A protein surface that mixes small nonpolar side chains, exposed backbone and scattered charges poses a chemical problem: a binder has to displace water from it while compensating the polar groups it covers. Here that surface belongs to a YbaK/prolyl-tRNA synthetase associated domain-containing protein from Actinoplanes, and the binder is a helical miniprotein of 77 residues. Every structure and binding effect described is computed rather than measured.

The target sequence: MESHVHARLFEMLDQSRVEYRLIHHSPGSTTEEASHFRGHPPADAAKSIVLRVRASKKESRFLLAVVPGDRRVDFRRIRTLFSAVDVSFAPLPVAEQLAGSPSGTFMPFTFHPDLDLVVDAGLMDRSEIFFNVGLADRSIAMKPAAYLSLSTPEIAEIAAG

The starting binder: MTYEERVDRYMRKIGMSKEERELFFSFAKEEGLRALFLDFYEFYLKKLKESGDPSDYSKAGRAKFLREFLKEKLAER

Predicted starting complex, target first:
């Protein structure tokens, strides 16, 4: 099956002319494995996680949270940032529908109107960040400034520890 | 939505005024929108390293540095 978000990302990259490196690699089932196959420390991976954020009993939204591959999302910080009453992982089928690709292949970009993007500030200090692009065996290396110019995310300290 | 519309929407979200957005796009006509916005983020990341203040990641912080970026562009004219 073709990944629609993969095609959409590469349309955007073609139009942008930003520098990036396309990496073909063995599929990794974890961020650590993918980082190994791509040849970088997990800290340089941009790990994408879909969260459900409830602002009230009747109001919820979905968030693509992006953190360094060796860190976890801090739900308390997400709760504070969005004034939420509850934060949880989105159910896997919902996460895949919103992200447009299978779990383990999520890219740190959103094309779904109901999926907002927040990126951990710690990724801004890396020389390059690495991430899958909707396929288990395809990734990109990109400088943080280029990534930010394309993705236009919210930026905050959202990683634990 | 076009890249230009996305950038305008982004600037609205972080609190840039209509006048400030028009100024940004006037430079974008001269230098190219994608190149200008990339230059802004390179400027922003450099300033964040120098500052070390976590509040500078906020919408208000990004707007502050975008205004500083535009002031520097004006000074070069």
């Amino acid at each position: 099956m073709e990944s629609h978000v993969h095609a959409r990302l590469f349309e955007m990259l073609d139009q942008s002319r930003v520098e990036y490196r396309l990496i073909h690699h063995s599929p990794g089932s974890t961020t650590e494995e993918a980082s190994h196959f791509r040849g970088h420390p997990p800290a340089d991976a941009a790990k994408s996680i879909v969260l459900r954020v409830r602002a009230s009993k009747k109001e919820s939204r979905f968030l693509l949270a992006v953190v360094p591959g060796d860190r976890r999302v801090d739900f308390r910080r997400i709760r504070t940032l969005f004034s939420a009453v509850d934060v949880s992982f989105a159910p896997l089928p919902v996460a895949e529908q919103l992200a447009g690709s299978p779990s383990g292949t999520f890219m740190p970009f959103t094309f779904h109107p109901d999926l907002d993007l927040v990126v951990d500030a710690g990724l801004m200090d890396r020389s390059e960040i690495f991430f899958n692009v909707g396929l288990a065996d395809r990734s990109i290396a990109m400088k943080p400034a280029a990534y930010l110019s394309l993705s236009t995310p919210e930026i905050a300290e959202i990683a634990a520890g | 939505m076009t890249y230009e519309e996305r950038v305008d929407r982004y600037m609205r979200k972080i609190g840039m005024s209509k006048e400030e957005r028009e100024l940004f796009f006037s430079f974008a006509k001269e230098e190219g929108l994608r190149a200008l916005f990339l230059d802004f983020y390179e400027f922003y990341l450099k300033k964040l390293k120098e500052s070390g203040d976590p509040s500078d990641y906020s919408k208000a912080g990004r707007a502050k540095f975008l205004r500083e970026f535009l002031k520097e562009k004006l000074a070069e004219r």

Each step makes one or more substitutions in the parent, meaning the best binder so far.

True or false: relative to the starting design, D39E/D53K is predicted to favour binding. True. Binder position 39, in helix 3, gets a longer acid, and loop position 53 reverses its charge. Neither holds a lasting contact with the target before or after, so contacts do not explain the gain. Both substitutions pass into the new parent.

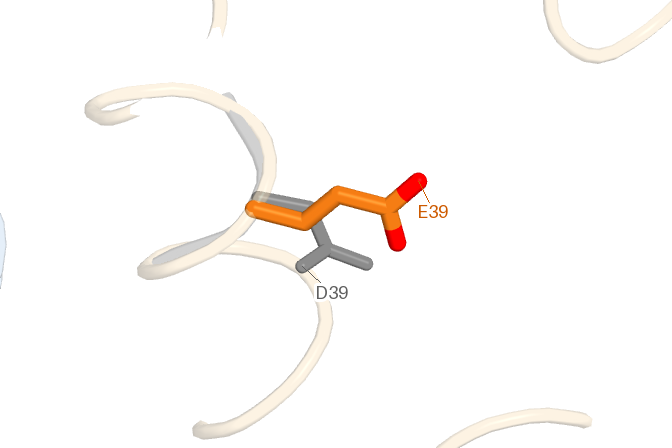
D39E, with the old side chain in gray and the new in orange; target residues, blue in close-ups, are too distant to appear here. Each close-up shows one of several predicted models, with close polar atoms joined by dashes; only those that persist from model to model count as bonds in the text.

Does Y10L/F37D/L38F weaken the predicted interaction? Yes, severely, and the parent stays. In the parent, Tyr10 of helix 1 rests on target Thr152, while in helix 3 Phe37 covers target Ser149 and Thr152, and Leu38 covers target Ala145 and Ala146. The variant cannot be placed reliably on the target, so its contacts are unknown and no one substitution can be blamed.

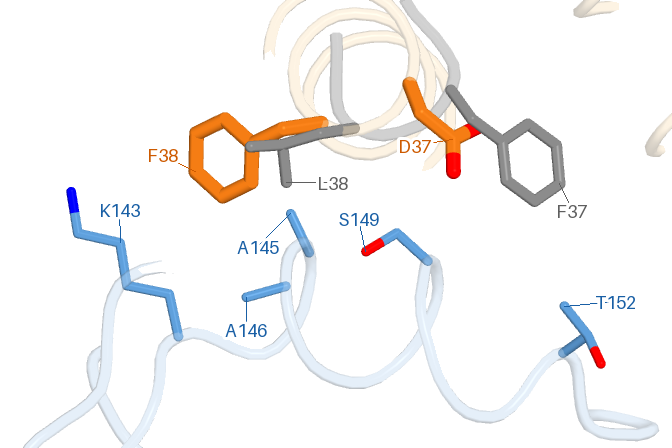
L38F and F37D beside target Ala145, Ala146, Ser149 and Thr152.

Is R6M expected to favour binding or disfavour it? Neither, it seems. The binder's Arg6, in helix 1, donates a hydrogen bond to the backbone of target Leu150, whereas methionine lies against target Thr152. The new packing may offset the lost bond. The parent keeps arginine.

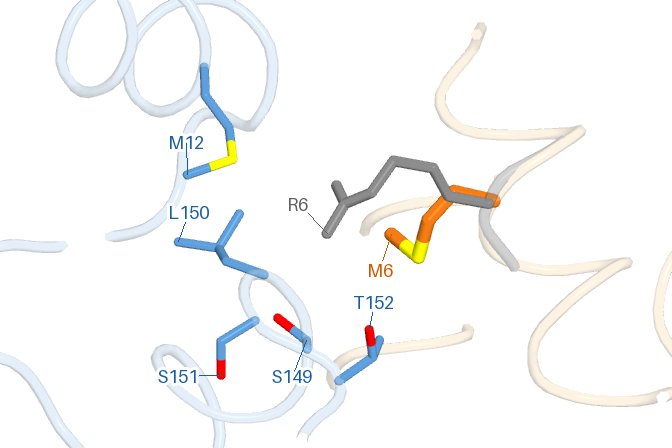
R6M near target Leu150, Ser151 and Thr152.

Does F37S/L38Y/R62H make this a weaker binder in the model? Yes, much weaker, so it is set aside. Ser37 only grazes target Ser149, and Tyr38 covers the same target alanines as leucine did. In helix 4, Arg62 gives up a hydrogen bond to the backbone of target Pro153 and a salt bridge with target Glu154, and histidine settles against target Ile155 instead. Those polar losses plausibly contribute, though this step cannot separate the substitutions.

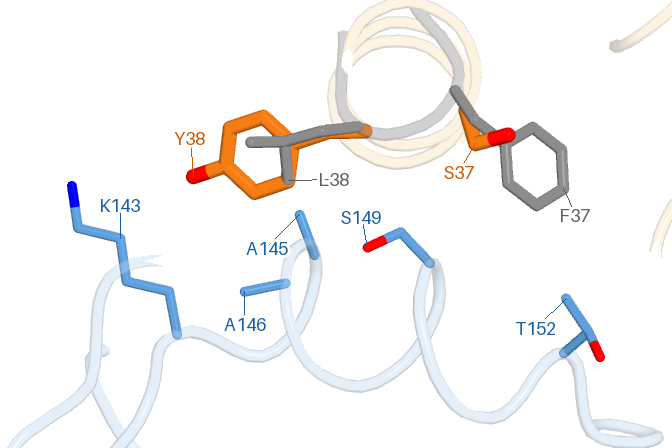
L38Y and F37S with target Ala145, Ala146, Ser149 and Thr152.

Would the R34H variant be predicted to bind more weakly than the parent, or more strongly? Much more strongly, and it becomes the parent. Arg34, in helix 3, lies against target Gln15 and Ser16, while histidine touches only Ser16. The contacts alone do not account for the gain. Perhaps a compact, mostly neutral ring costs less to hold here than a long, flexible cation.

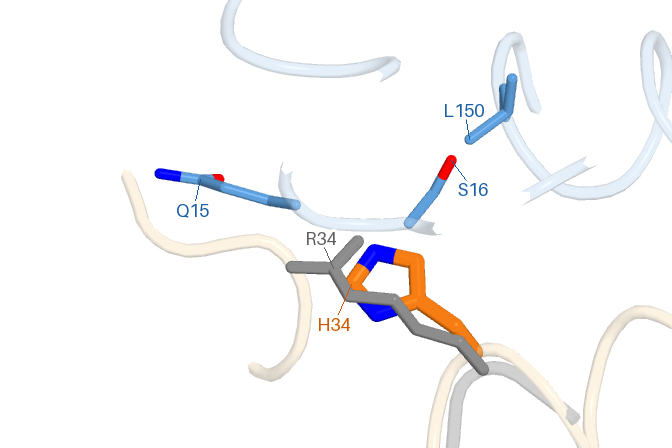
R34H next to target Gln15, Ser16 and Leu150.

Is Y44Q predicted to improve on the parent? No, it is a large setback and is dropped. Tyr44, in helix 3, merely brushes target Ile155, and glutamine makes no persistent contact. Elsewhere, binder Tyr57 gains a contact with target Met124, but the binder's Tyr10, Lys59 and Arg62 lose, respectively, packing on target Thr152, a salt bridge with Glu154 and a hydrogen bond to Pro153. Such scattered losses suggest that the ring helps hold the binder's helices in position.

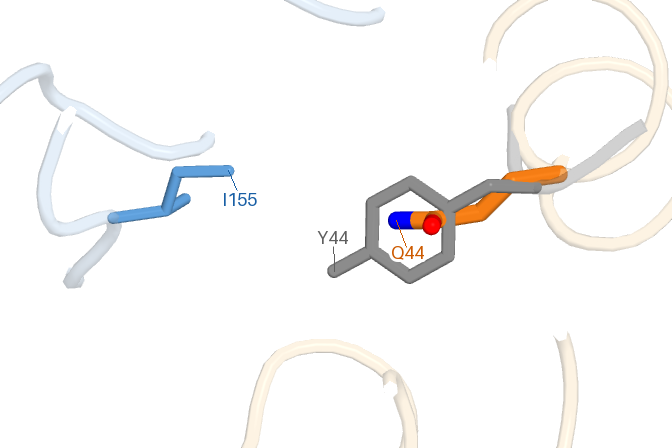
Y44Q alongside target Ile155.

True or false: relative to the parent, K18E/L38D/Y44L is expected to favour binding. False; it is expected to disfavour it strongly, and the parent stands. Before the change, Lys18 in helix 2 has no settled target partner, Leu38 covers target Ala145 and Ala146, and Tyr44 skims target Ile155. Afterwards no dependable bound arrangement emerges. A carboxylate facing alanine methyl groups is a plausible cause, as is removal of the ring at 44.

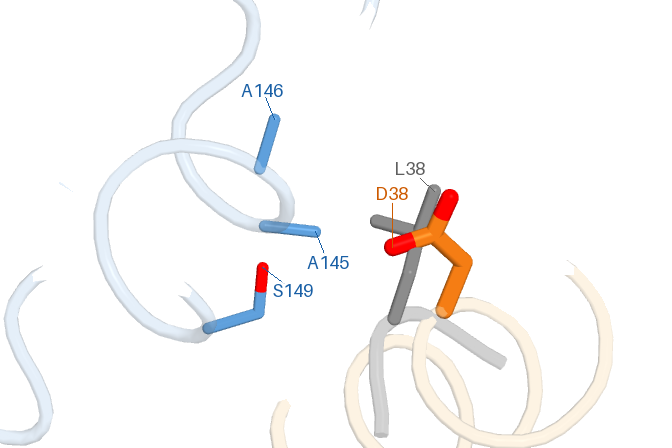
L38D facing target Ala145, Ala146 and Ser149.

Does K13N/L38M/E42Y weaken the modelled interaction? Yes, greatly, and it is not kept. Binder position 13, in helix 1, engages the target with neither side chain. Met38 retains the target alanines and adds target Ser149, while Tyr42 in helix 3 leans on target Ala145, which glutamate hardly reached. The contacts leave the loss unexplained, and show that touching more of the target need not help.

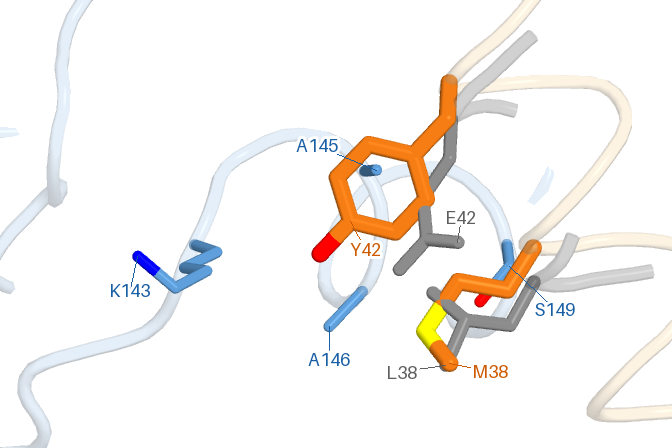
L38M and E42Y near target Lys143, Ala145, Ala146 and Ser149.

Does R62M favour predicted binding or disfavour it? It disfavours it, so arginine stays. Methionine can replace neither the hydrogen bond to the backbone of target Pro153 nor the salt bridge with target Glu154, and finds no other stable contact. Binder Lys59 also loses its bridge to Glu154. This part of the target appears to suit a long, positively charged hydrogen-bond donor.

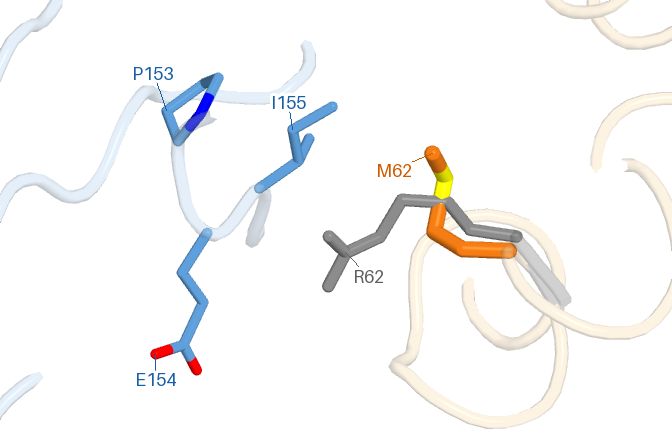
R62M beside target Pro153, Glu154 and Ile155.

Does F37S make this a weaker binder? No, predicted binding is about unchanged, and the parent is retained. Phe37 now rests only on target Ser149, which serine scarcely reaches. The ring seems dispensable in this parent, hinting that the earlier loss with F37S/L38Y/R62H owes more to the other substitutions.

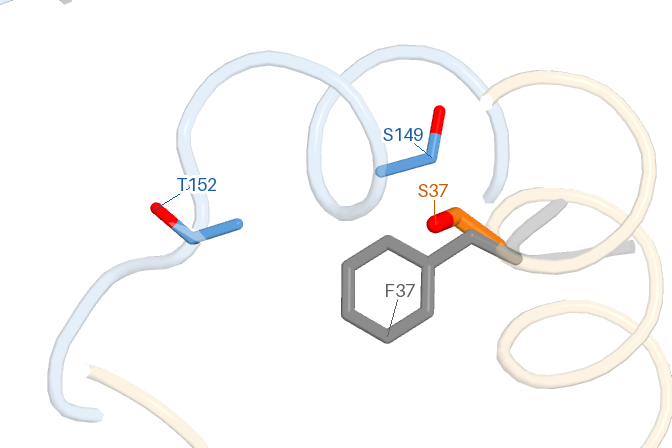
F37S with target Ser149 and Thr152.

Would the Y41D variant bind more weakly than the parent, or more strongly? Far more weakly, by prediction, so it is discarded. Tyr41, in helix 3, spreads over target Ala145, Leu148 and Ser149. Aspartate still meets Ala145 and Leu148 and hydrogen-bonds to the Ser149 backbone, and binder Tyr3 and Leu38 gain packing on that serine. However, binder Lys59 and Arg62 both lose their salt bridges with target Glu154. Burying a charge on this largely nonpolar patch probably costs more than the new contacts repay.

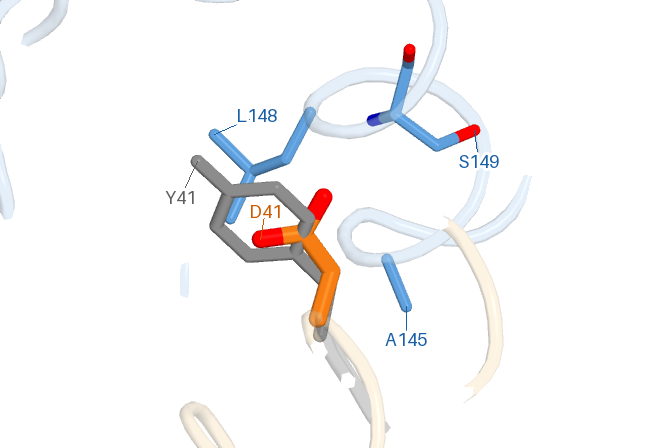
Y41D against target Ala145, Leu148 and Ser149.

Is Y41S/R62Y predicted to be an improvement? No, it is a setback, and the parent remains. Ser41 keeps target Ala145 and Ser149 but misses Leu148, and Tyr62 loses arginine's hold on target Pro153 and Glu154. Binder Tyr57 also leaves target Ile155, and the Lys59 salt bridge goes. Binder Arg6 and Tyr10 gain hydrogen bonds to the backbones of target Thr110 and Pro153, and His34 reaches target Gln15, apparently without making up the difference.

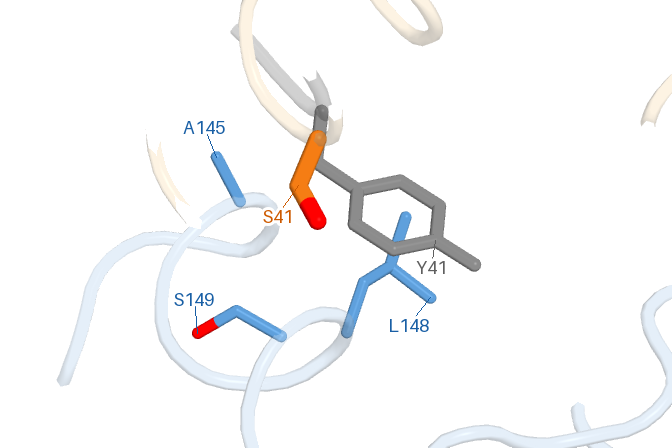
Y41S near target Ala145, Leu148 and Ser149.

True or false: relative to the parent, F27I/Y41M would favour binding. False; computed binding is essentially unaffected, and neither substitution is adopted. Binder position 27, in helix 2, has no regular target contact either way. Met41 covers target Ala145, Leu148 and Ser149 as tyrosine does, and binder Leu38 picks up Ser149. This suggests that nonpolar bulk matters more at 41 than a ring or hydroxyl does.

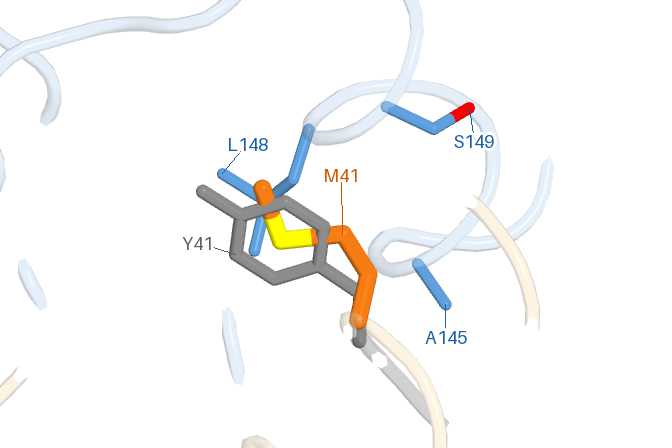
Y41M beside target Ala145, Leu148 and Ser149.

Does L38F/L45V weaken the predicted interaction? Yes, and the parent is unchanged. Phe38 meets the same target alanines as leucine. Leu45, in helix 3, nestles among target Met124, Pro144, Ala145 and Leu148, of which valine reaches only Met124. Binder Tyr44 and Leu48 also come to rest on Met124, and binder Lys49 on target Asp125. Valine may be too short to fill the site, although Phe38 could share the blame.

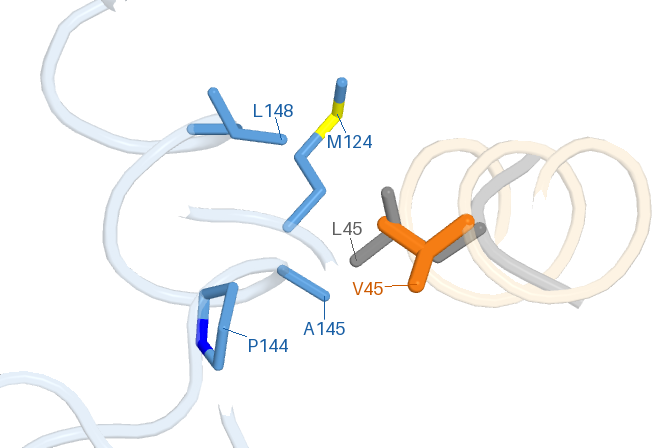
L45V among target Met124, Pro144, Ala145 and Leu148.

Is R6L/H34Y/L45H expected to favour binding or disfavour it? To disfavour it heavily, so it goes no further. Leu6 loses the hydrogen bond to target Leu150. Tyr34 keeps target Ser16, adds packing on target Gln15 and Leu150, and hydrogen-bonds to Gln15. His45 touches target Met124 and bonds to its backbone, but leaves target Pro144, Ala145 and Leu148. Binder Leu38 and Tyr57 gain target Ser149 and Met124, respectively. Lost nonpolar packing at 45 is again a likely contributor, though it is not tested alone.

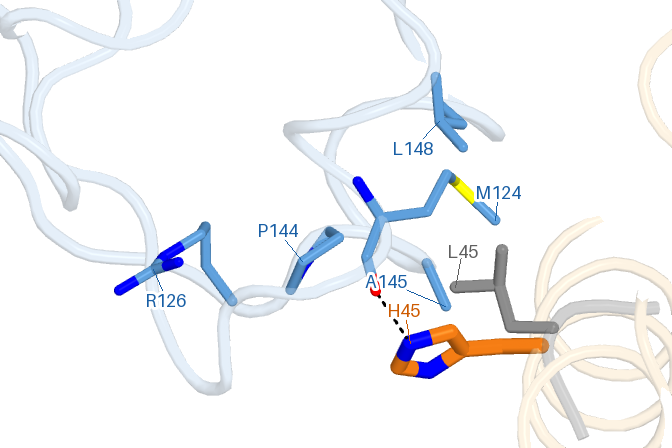
L45H with target Met124, Arg126, Pro144, Ala145 and Leu148.

Does L38Y/E42M make this a weaker binder in the model? Yes, weaker, and the parent holds. Tyr38 stays on target Ala145 and Ala146, and Met42 sits more fully on Ala145 than glutamate does. These contacts offer no clear cause. Every variant that replaces Leu38 has fared worse, however, so leucine may fit the alanines particularly well.

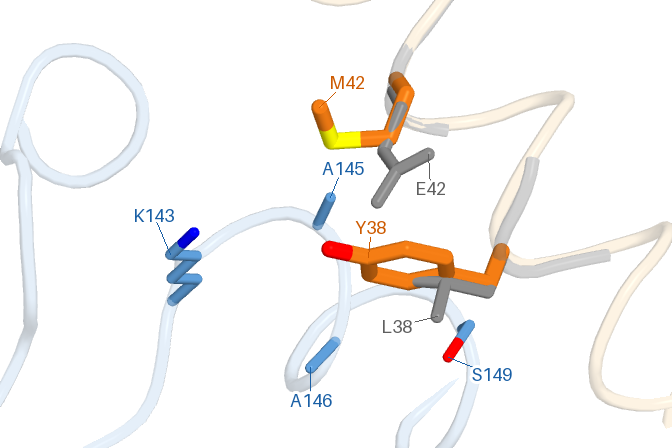
L38Y and E42M facing target Lys143, Ala145, Ala146 and Ser149.

Would the F37L/E42N variant be expected to bind more weakly than the parent, or more strongly? More weakly, so it is left behind. Leu37 lies on target Ser149 as phenylalanine does, and Asn42, like glutamate, just skims target Ala145. Binder Lys59 loses its salt bridge with target Glu154, but the nearly unchanged local contacts do not reveal why the variant suffers.

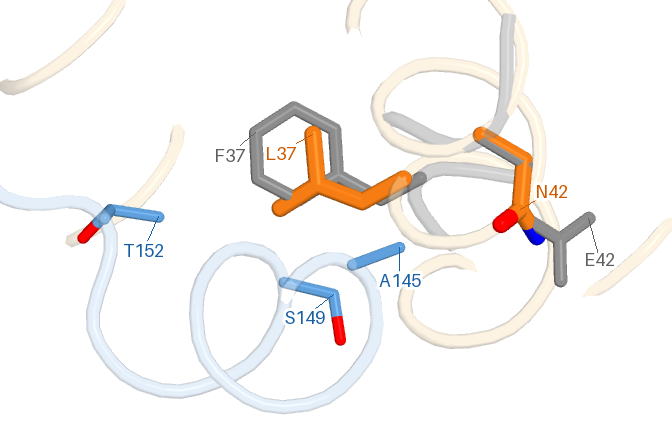
F37L and E42N next to target Ala145, Ser149 and Thr152.

Is K18E/Y41F/E76K predicted to improve on the parent? Yes, and all three substitutions are carried forward. Binder positions 18 and 76, in helices 2 and 4, reverse charge with no sustained target contact before or after. Phe41 preserves the packing on target Ala145, Leu148 and Ser149. Binder Tyr10 gains a hydrogen bond to the backbone of target Pro153 and Arg62 gains packing on target Ile155, while the Lys59 salt bridge is lost. Shedding a hydroxyl may suit the nonpolar patch, but the charge reversals could also contribute.

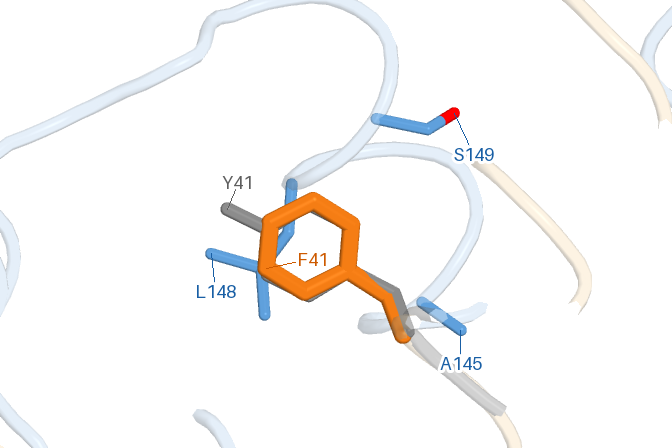
Y41F over target Ala145, Leu148 and Ser149.

The best design overall carries K18E/R34H/D39E/Y41F/D53K/E76K. It is predicted to bind far better than the start, with a confidently modelled interface.

Its sequence: MTYEERVDRYMRKIGMSEEERELFFSFAKEEGLHALFLEFFEFYLKKLKESGKPSDYSKAGRAKFLREFLKEKLAKR

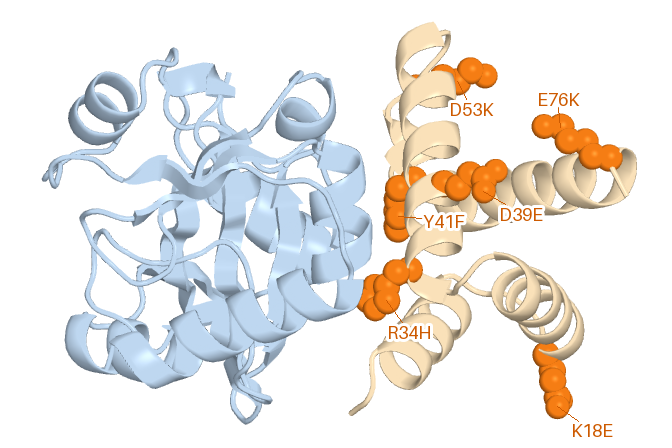
The final complex, with the target in pale blue, the binder in pale orange and the side chains that differ from the start as orange spheres.

For this target, the predictions favour a nonpolar face on binder helix 3: leucine at 38 over target Ala145 and Ala146, a large hydrophobic side chain such as phenylalanine at 41 reaching target Leu148, and leucine at 45 among target Met124, Pro144, Ala145 and Leu148. The case for both leucines rests on combined substitutions. Single substitutions support histidine over arginine at 34, by target Ser16, and tyrosine over glutamine at 44, despite its slight contact.

Around that face, the predictions favour binder Arg62 pairing with target Glu154 and the Pro153 backbone. The binder's Tyr3, Arg6 and Tyr10 bond to the backbone of target Ser149, Leu150 and Pro153, although position 6 tolerates methionine. Position 37 likewise tolerates serine, and the Lys59 salt bridge appears dispensable. The changes to avoid are an acid at 41, removal of Arg62 or Tyr44 and, less certainly, serine at 41, a short or polar residue at 45, and replacement of Leu38 or Glu42.